User: The target is a rhodanese domain-containing protein from Hypocreomycetidae, possibly a single domain of it: MMKEDESVAGKDYLLIDLRRTDHQGGTIRGSINLPAQSLYPALPTVYNMIKAAGIRRVIWYCSSSRGRGTRAACWFSDYLEEKGDTSTQSLILLDGIKGWAKGGAEYVECIDDYDHAYWESQ

The starting binder is a nanobody: QVQLQESGGGLVQPGGSLRLSCAASGFTFSDHPVGWFRQAPGKEREFVAASNQILGLTNYADSVKGRFTISTDNAKNTVYLQMNSLNSGDTAVYYCAALSELRAYLRPEEYYDYWGQGTQVTVSS

Predicted structure:
């Protein structure tokens, strides 16, 4: 049985880091930083970009994804409903980058600019 | 209603190989993280492997890394655990599990919402 192609950030999914002043310890590979404060007015642009790129999944995260991540996912989900779009998913990466940093070597190697001292102190 | 059903367990000699399967109904592995856990007699259930297809990531317990491979056939909505170079320490009931939400950290068993009934793997000389 042939395997499907690997999932690629910016083609198959868009991974959005919502952190601003707490943007520390590095970033999950393939994410773009769009602080939550800038997000709401940018939702139509984000939507147009992901539709033009054929992206089916938009994934939101922050440090632990309890507040900003949930809010962003809900805003975008509401926007998708408003547009009648049933082919796109708005997803929260639960546990955020803190959870990712706990994932072991395979996850840590996917953190760009990984700050070992920062994560040791968390 | 979500159901997970493991198969492919059995008796195998040390050094042998076995492939476990987990078929799902009521949800889709391409949209949900999936994990394999195992429980040896008298021991706590432990993490073996997990896959997140959305993000293209896999994770393995140190004790199985390099010997076990998790993979998925989306057309059959089935996840596999290929187990090579088996030894007596791998004897256990193996469970397939999945969770409804996307999480960064997939090792804690308490994060998983759905569980199969398990399939016995026995490695004996």

Where do they meet?

Advisor: The site spans the target's strand residues Leu15, Arg57, Ile59 and Leu91 to Leu93, loop residues including Ser7, Tyr13, Leu94 and Asp95, and a helical surface from Gly99 to Cys110. The nanobody reaches it with all three binding loops, CDR1, CDR2 and CDR3. Numbering is sequential along each chain, not by an antibody scheme. All structures and binding outcomes here are computed, and none is measured.

User: What happens with tyrosine in place of the binder's Gln53?

Advisor: This CDR2 glutamine only grazes the target's Ser7. The edit is predicted to be tolerated, with no real change. The ring lies against the target's Met2 and Glu4, but these contacts near the chain's end seem to add little, and the starting design stays.

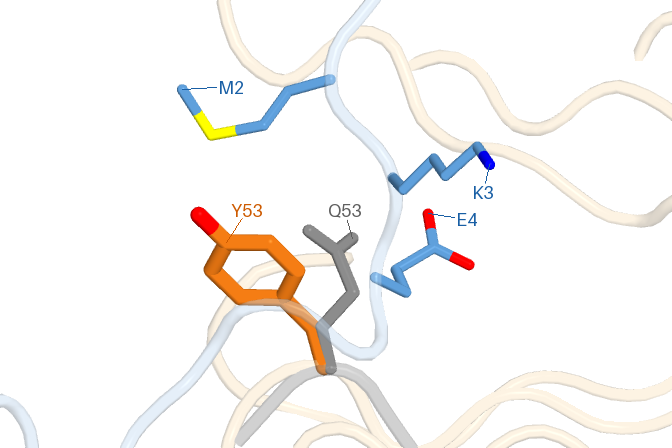
Tyrosine in place of Gln53 near target Met2, Lys3 and Glu4, with the old side chain gray, the new one orange and target residues blue. The close-ups each come from a single predicted structure, whose polar contacts are dashed; some don't hold up in repeat predictions, and the text doesn't count them.

User: And arginine in place of Leu102?

Advisor: In CDR3, Leu102 rests against the target's Ile59 and Leu93, and its backbone hydrogen-bonds to that of the target's Leu94. The mutant is predicted to destabilize the complex severely. No reliable binding arrangement emerges, probably because a long, charged side chain is costly to bury among hydrophobic ones.

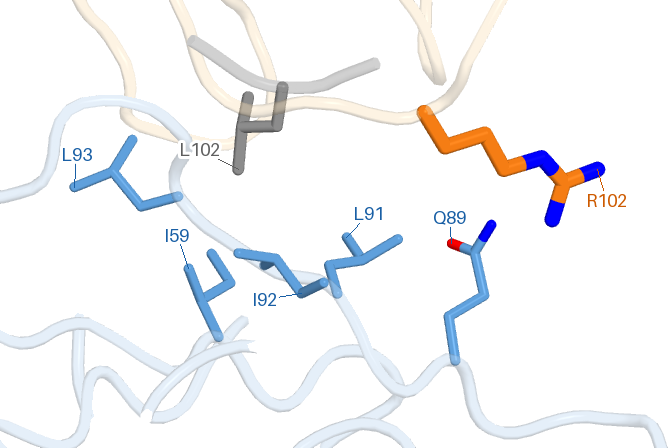
Arginine in place of Leu102, overlaid on the earlier pose, with target Ile59, Leu91 and Leu93.

User: What about leucine in place of Tyr105?

Advisor: This CDR3 tyrosine lies along the target's Gly99, Lys102 and Gly103. Leucine is predicted to be tolerated, leaving the best design so far unchanged. It keeps contact with Gly99 and Lys102 and adds the target's Asp95, to which the backbones of binder residues 104 and 105 now hydrogen-bond. An aromatic ring appears optional here.

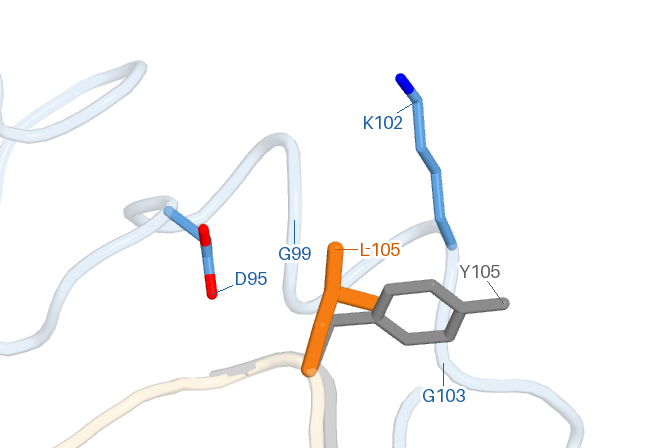
Leucine in place of Tyr105, with target Asp95, Gly99, Lys102 and Gly103.

User: How does asparagine in place of Ala104 fare?

Advisor: The methyl group of Ala104, in CDR3, sits against the target's Trp100. The edit is predicted to be very damaging. The binder's placement becomes uncertain, suggesting that a larger, polar group fits poorly beside that ring.

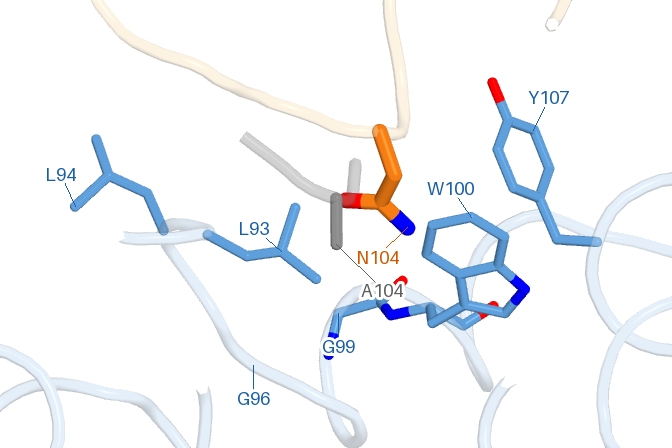
Asparagine in place of Ala104, with target Leu93, Gly99 and Trp100.

User: What does tyrosine in place of Asp31 do?

Advisor: Asp31, in CDR1, forms a salt bridge with the target's Arg57. This mutant is predicted to destabilize the complex. The tyrosine leans on the target's Gln89, and the binder's Asn59 gains a hydrogen bond to the target's Tyr107, but apparently neither makes up for the lost charge pair.

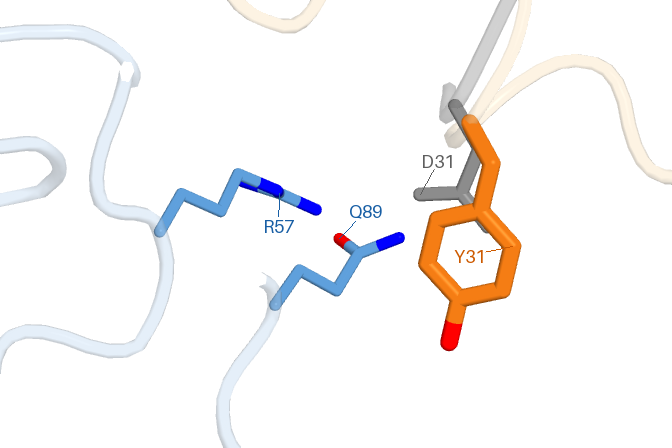
Tyrosine in place of Asp31, with target Arg57 and Gln89.

User: And proline in place of Leu57?

Advisor: This CDR2 leucine touches the target's Trp100 and Tyr107. Proline is predicted to be advantageous, and the mutant becomes the best design so far. It sits against the target's Glu106 and Tyr107, with a backbone hydrogen bond to the latter. Elsewhere, the binder's Leu55 reaches the target's Leu15, and its Arg103 and Ala104 settle against the target's Asp95, though its Asn59 loses a hydrogen bond to Glu106. Proline restricts the backbone, so it may hold the loop in a shape that seats the whole binder better.

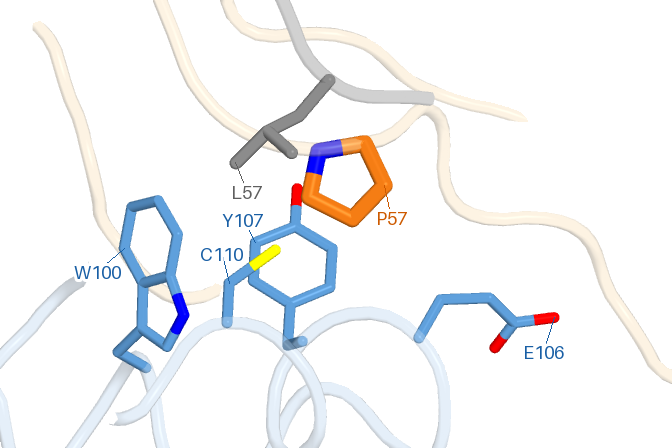
Proline in place of Leu57, with target Trp100, Glu106 and Tyr107.

User: With Pro57 carried forward, what about arginine in place of Tyr105?

Advisor: Here the tyrosine contacts the target's Gly99 and Lys102. The prediction is that arginine is damaging. The binder adopts a different pose, in which the new side chain finds no lasting partner. Since uncharged leucine was tolerated, repulsion from Lys102 is a plausible cause.

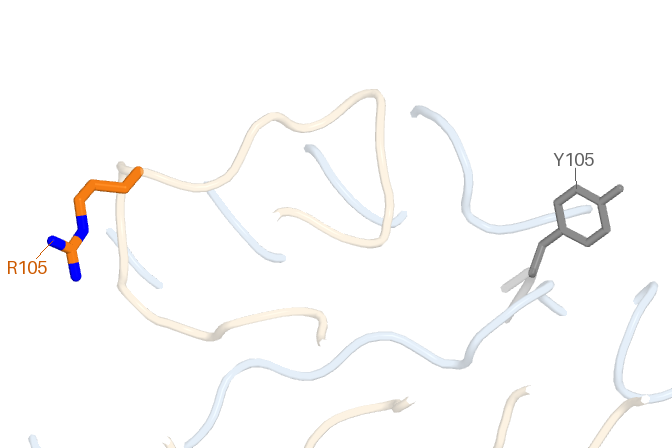
Arginine in place of Tyr105, with the old binder overlaid on the new pose and no target residue near enough to draw.

User: Does tyrosine in place of Gln53 behave differently alongside Pro57?

Advisor: In this design, the glutamine's backbone hydrogen-bonds to the target's Lys3. The edit is again predicted to be tolerated, without a gain, and is not kept. The ring now rests on the target's Arg57, while the binder's Ile54 picks up the target's Ile59. Changing partners to so little effect suggests a peripheral position.

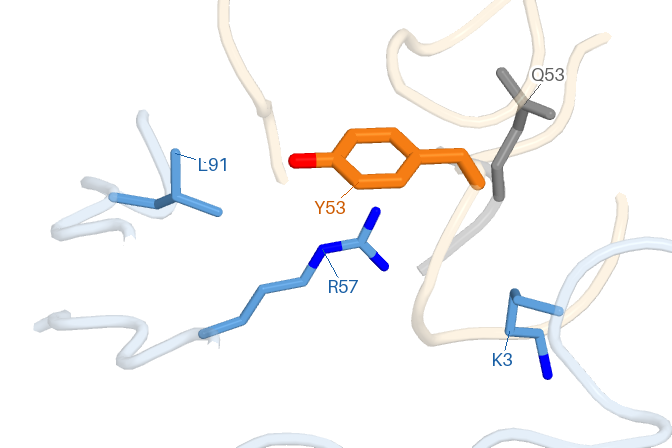
Tyrosine in place of Gln53, with target Lys3, Arg57 and Leu91.

User: What comes of histidine in place of Tyr111?

Advisor: Tyr111, in CDR3, only brushes the target's Asp95. Histidine is predicted to stabilize the complex, so this mutant is now the best design so far. Its contact with Asp95 is just as faint, leaving the gain unexplained by the contacts.

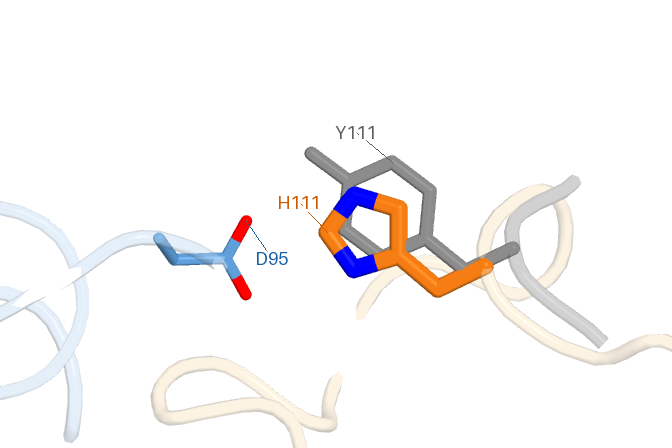
Histidine in place of Tyr111, with target Asp95.

User: With Pro57 and His111 both present, what about phenylalanine in place of Ala104?

Advisor: The alanine is now enclosed by the target's Leu93, Asp95, Gly99 and Trp100, and its backbone hydrogen-bonds to the target's Leu94 and Asp95. Phenylalanine is predicted to be highly damaging. No dependable pose is found. As both a hydrophobic ring and polar asparagine fare badly, size is the likely problem.

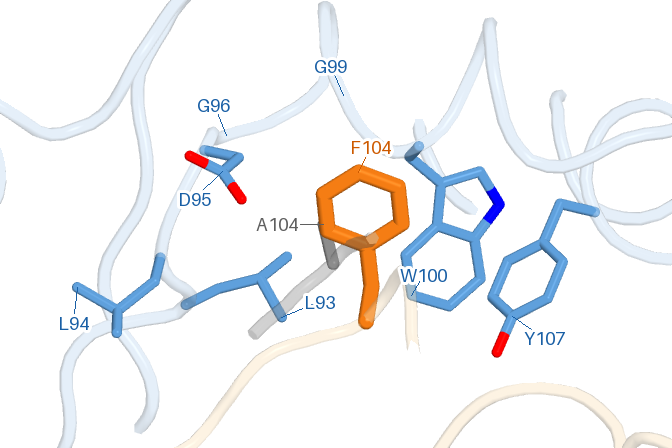
Phenylalanine in place of Ala104, with target Leu93, Asp95, Gly99 and Trp100.

User: And tyrosine in place of Leu55?

Advisor: This CDR2 leucine nestles among the target's Tyr13, Leu15 and Trp100. The edit is predicted to destabilize the complex greatly. The mutant has no convincing placement, perhaps because a long, rigid ring tipped with a hydroxyl cannot fit the hydrophobic space that leucine fills.

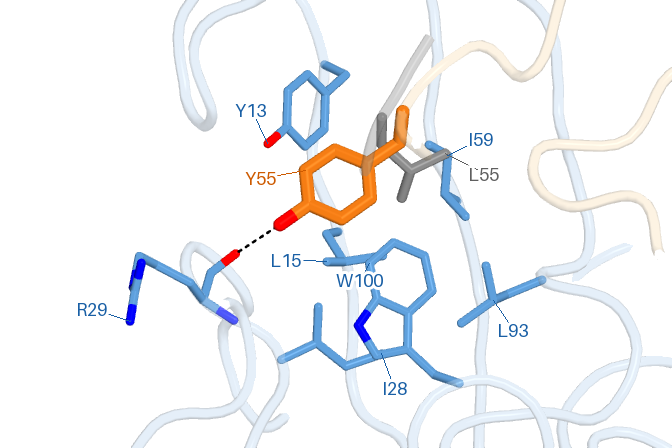
Tyrosine in place of Leu55, with target Tyr13, Leu15 and Trp100.

User: How about methionine in place of Gln53?

Advisor: The glutamine makes only glancing contact with the target's Ser7. Methionine is predicted to be neutral and is not carried forward. It has no consistent target contact, and the binder's Arg103 loses its packing against the target's Asp95. As with tyrosine, the side chain here seems to matter little.

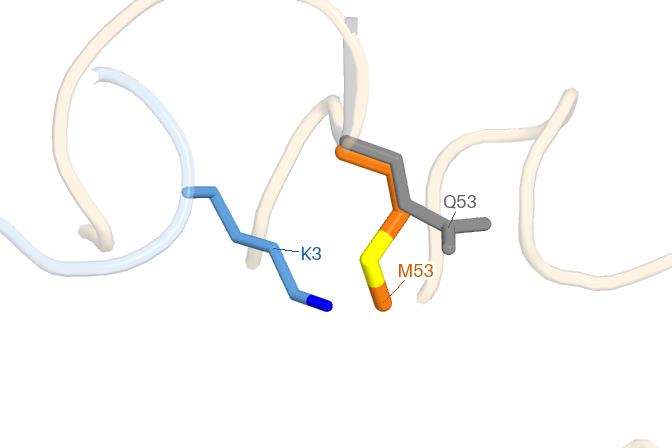
Methionine in place of Gln53, with target Lys3.

User: What happens with asparagine in place of Gly56?

Advisor: Gly56, in CDR2, is scarcely in contact with the target's Trp100. Asparagine is predicted to be tolerated, and the best design so far stands. The new side chain lies against the target's Tyr107 and hydrogen-bonds to it. The binder's Leu55 and Pro57 also gain contacts with the target's Leu93 and Trp100, respectively, and its Asn59 regains the hydrogen bond to the target's Glu106. The cost of stripping water from polar groups, or of losing glycine's backbone freedom, may offset these additions.

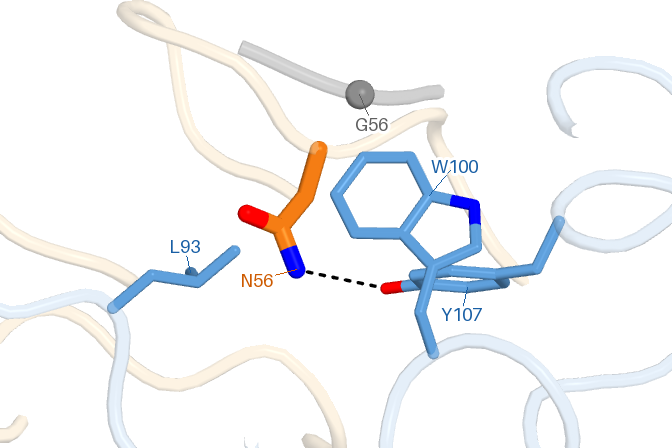
Asparagine in place of Gly56, with target Leu93, Trp100 and Tyr107.

User: And histidine in place of Ala104?

Advisor: The alanine still sits among the target's Leu93, Asp95, Gly99 and Trp100, with backbone hydrogen bonds to the target's Leu94 and Asp95. A large destabilization of the complex is predicted. As with asparagine and phenylalanine, no trustworthy pose results, which again points to a lack of room.

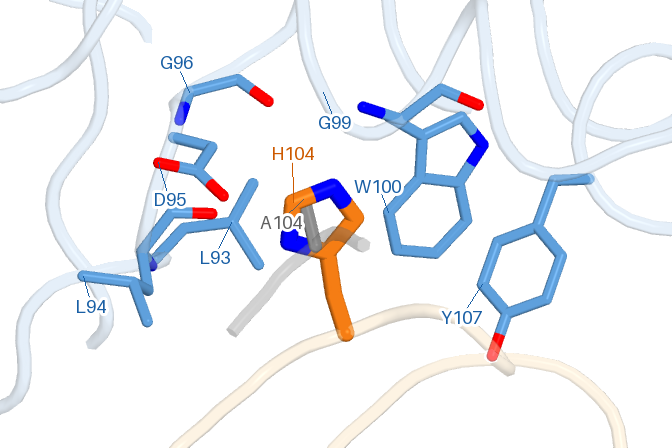
Histidine in place of Ala104, with target Leu93, Asp95, Gly99 and Trp100.

User: What about glutamate in place of Arg103?

Advisor: This CDR3 arginine lies against the target's Leu94 and Asp95 and forms a salt bridge with the aspartate. Glutamate is predicted to be severely damaging. The binder no longer settles into a clear position, most likely because reversing the charge turns attraction to Asp95 into repulsion.

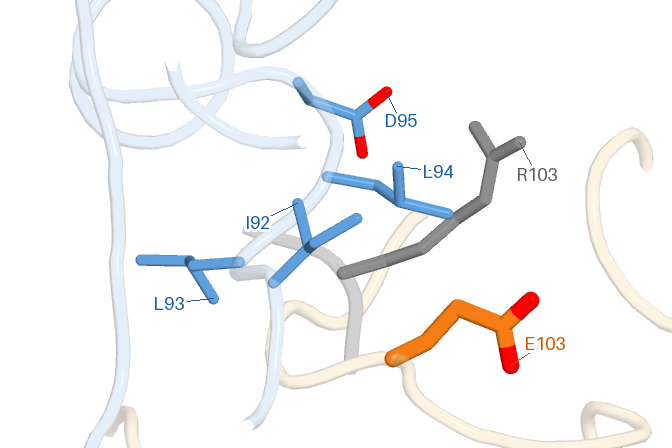
Glutamate in place of Arg103, overlaid on the earlier pose, with target Leu94 and Asp95.

User: Which design comes out best overall?

Advisor: It is the one with proline in place of Leu57 and histidine in place of Tyr111: QVQLQESGGGLVQPGGSLRLSCAASGFTFSDHPVGWFRQAPGKEREFVAASNQILGPTNYADSVKGRFTISTDNAKNTVYLQMNSLNSGDTAVYYCAALSELRAYLRPEEHYDYWGQGTQVTVSS

It is predicted to be far better than the starting design, although confidence in its modelled interface is only moderate.

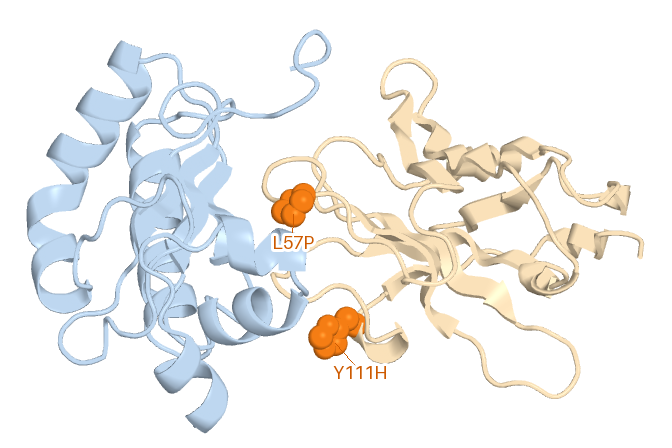
The whole final complex, with the target pale blue, the binder pale orange and the side chains that differ from the start as orange spheres.

User: So what does this target want from a binder?

Advisor: The predictions favor a close-fitting CDR3 whose backbone hydrogen-bonds to the target's Leu94 and Asp95. On the binder, that means leucine at 102 against the target's Ile59, Leu91 and Leu93, a positive arginine at 103 for the target's Asp95, and a small alanine at 104 beside the target's Trp100. Position 105 accepts tyrosine or leucine along the helix, and histidine is preferred to tyrosine at 111 for unclear reasons.

In CDR2, they favor leucine at 55 among the target's Tyr13, Leu15 and Trp100, and proline at 57 against the target's Tyr107. In CDR1, aspartate at 31 pairs with the target's Arg57. The binder's framework residue Lys65 also forms a modelled salt bridge with the target's Glu106, though no edit tests it. Binder positions 53 and 56 accept the substitutions tried, without benefit.

The predictions argue against enlarging the binder's Ala104, putting tyrosine at 55 or arginine at 102 or 105, and giving up the charge pairs at 31 and 103.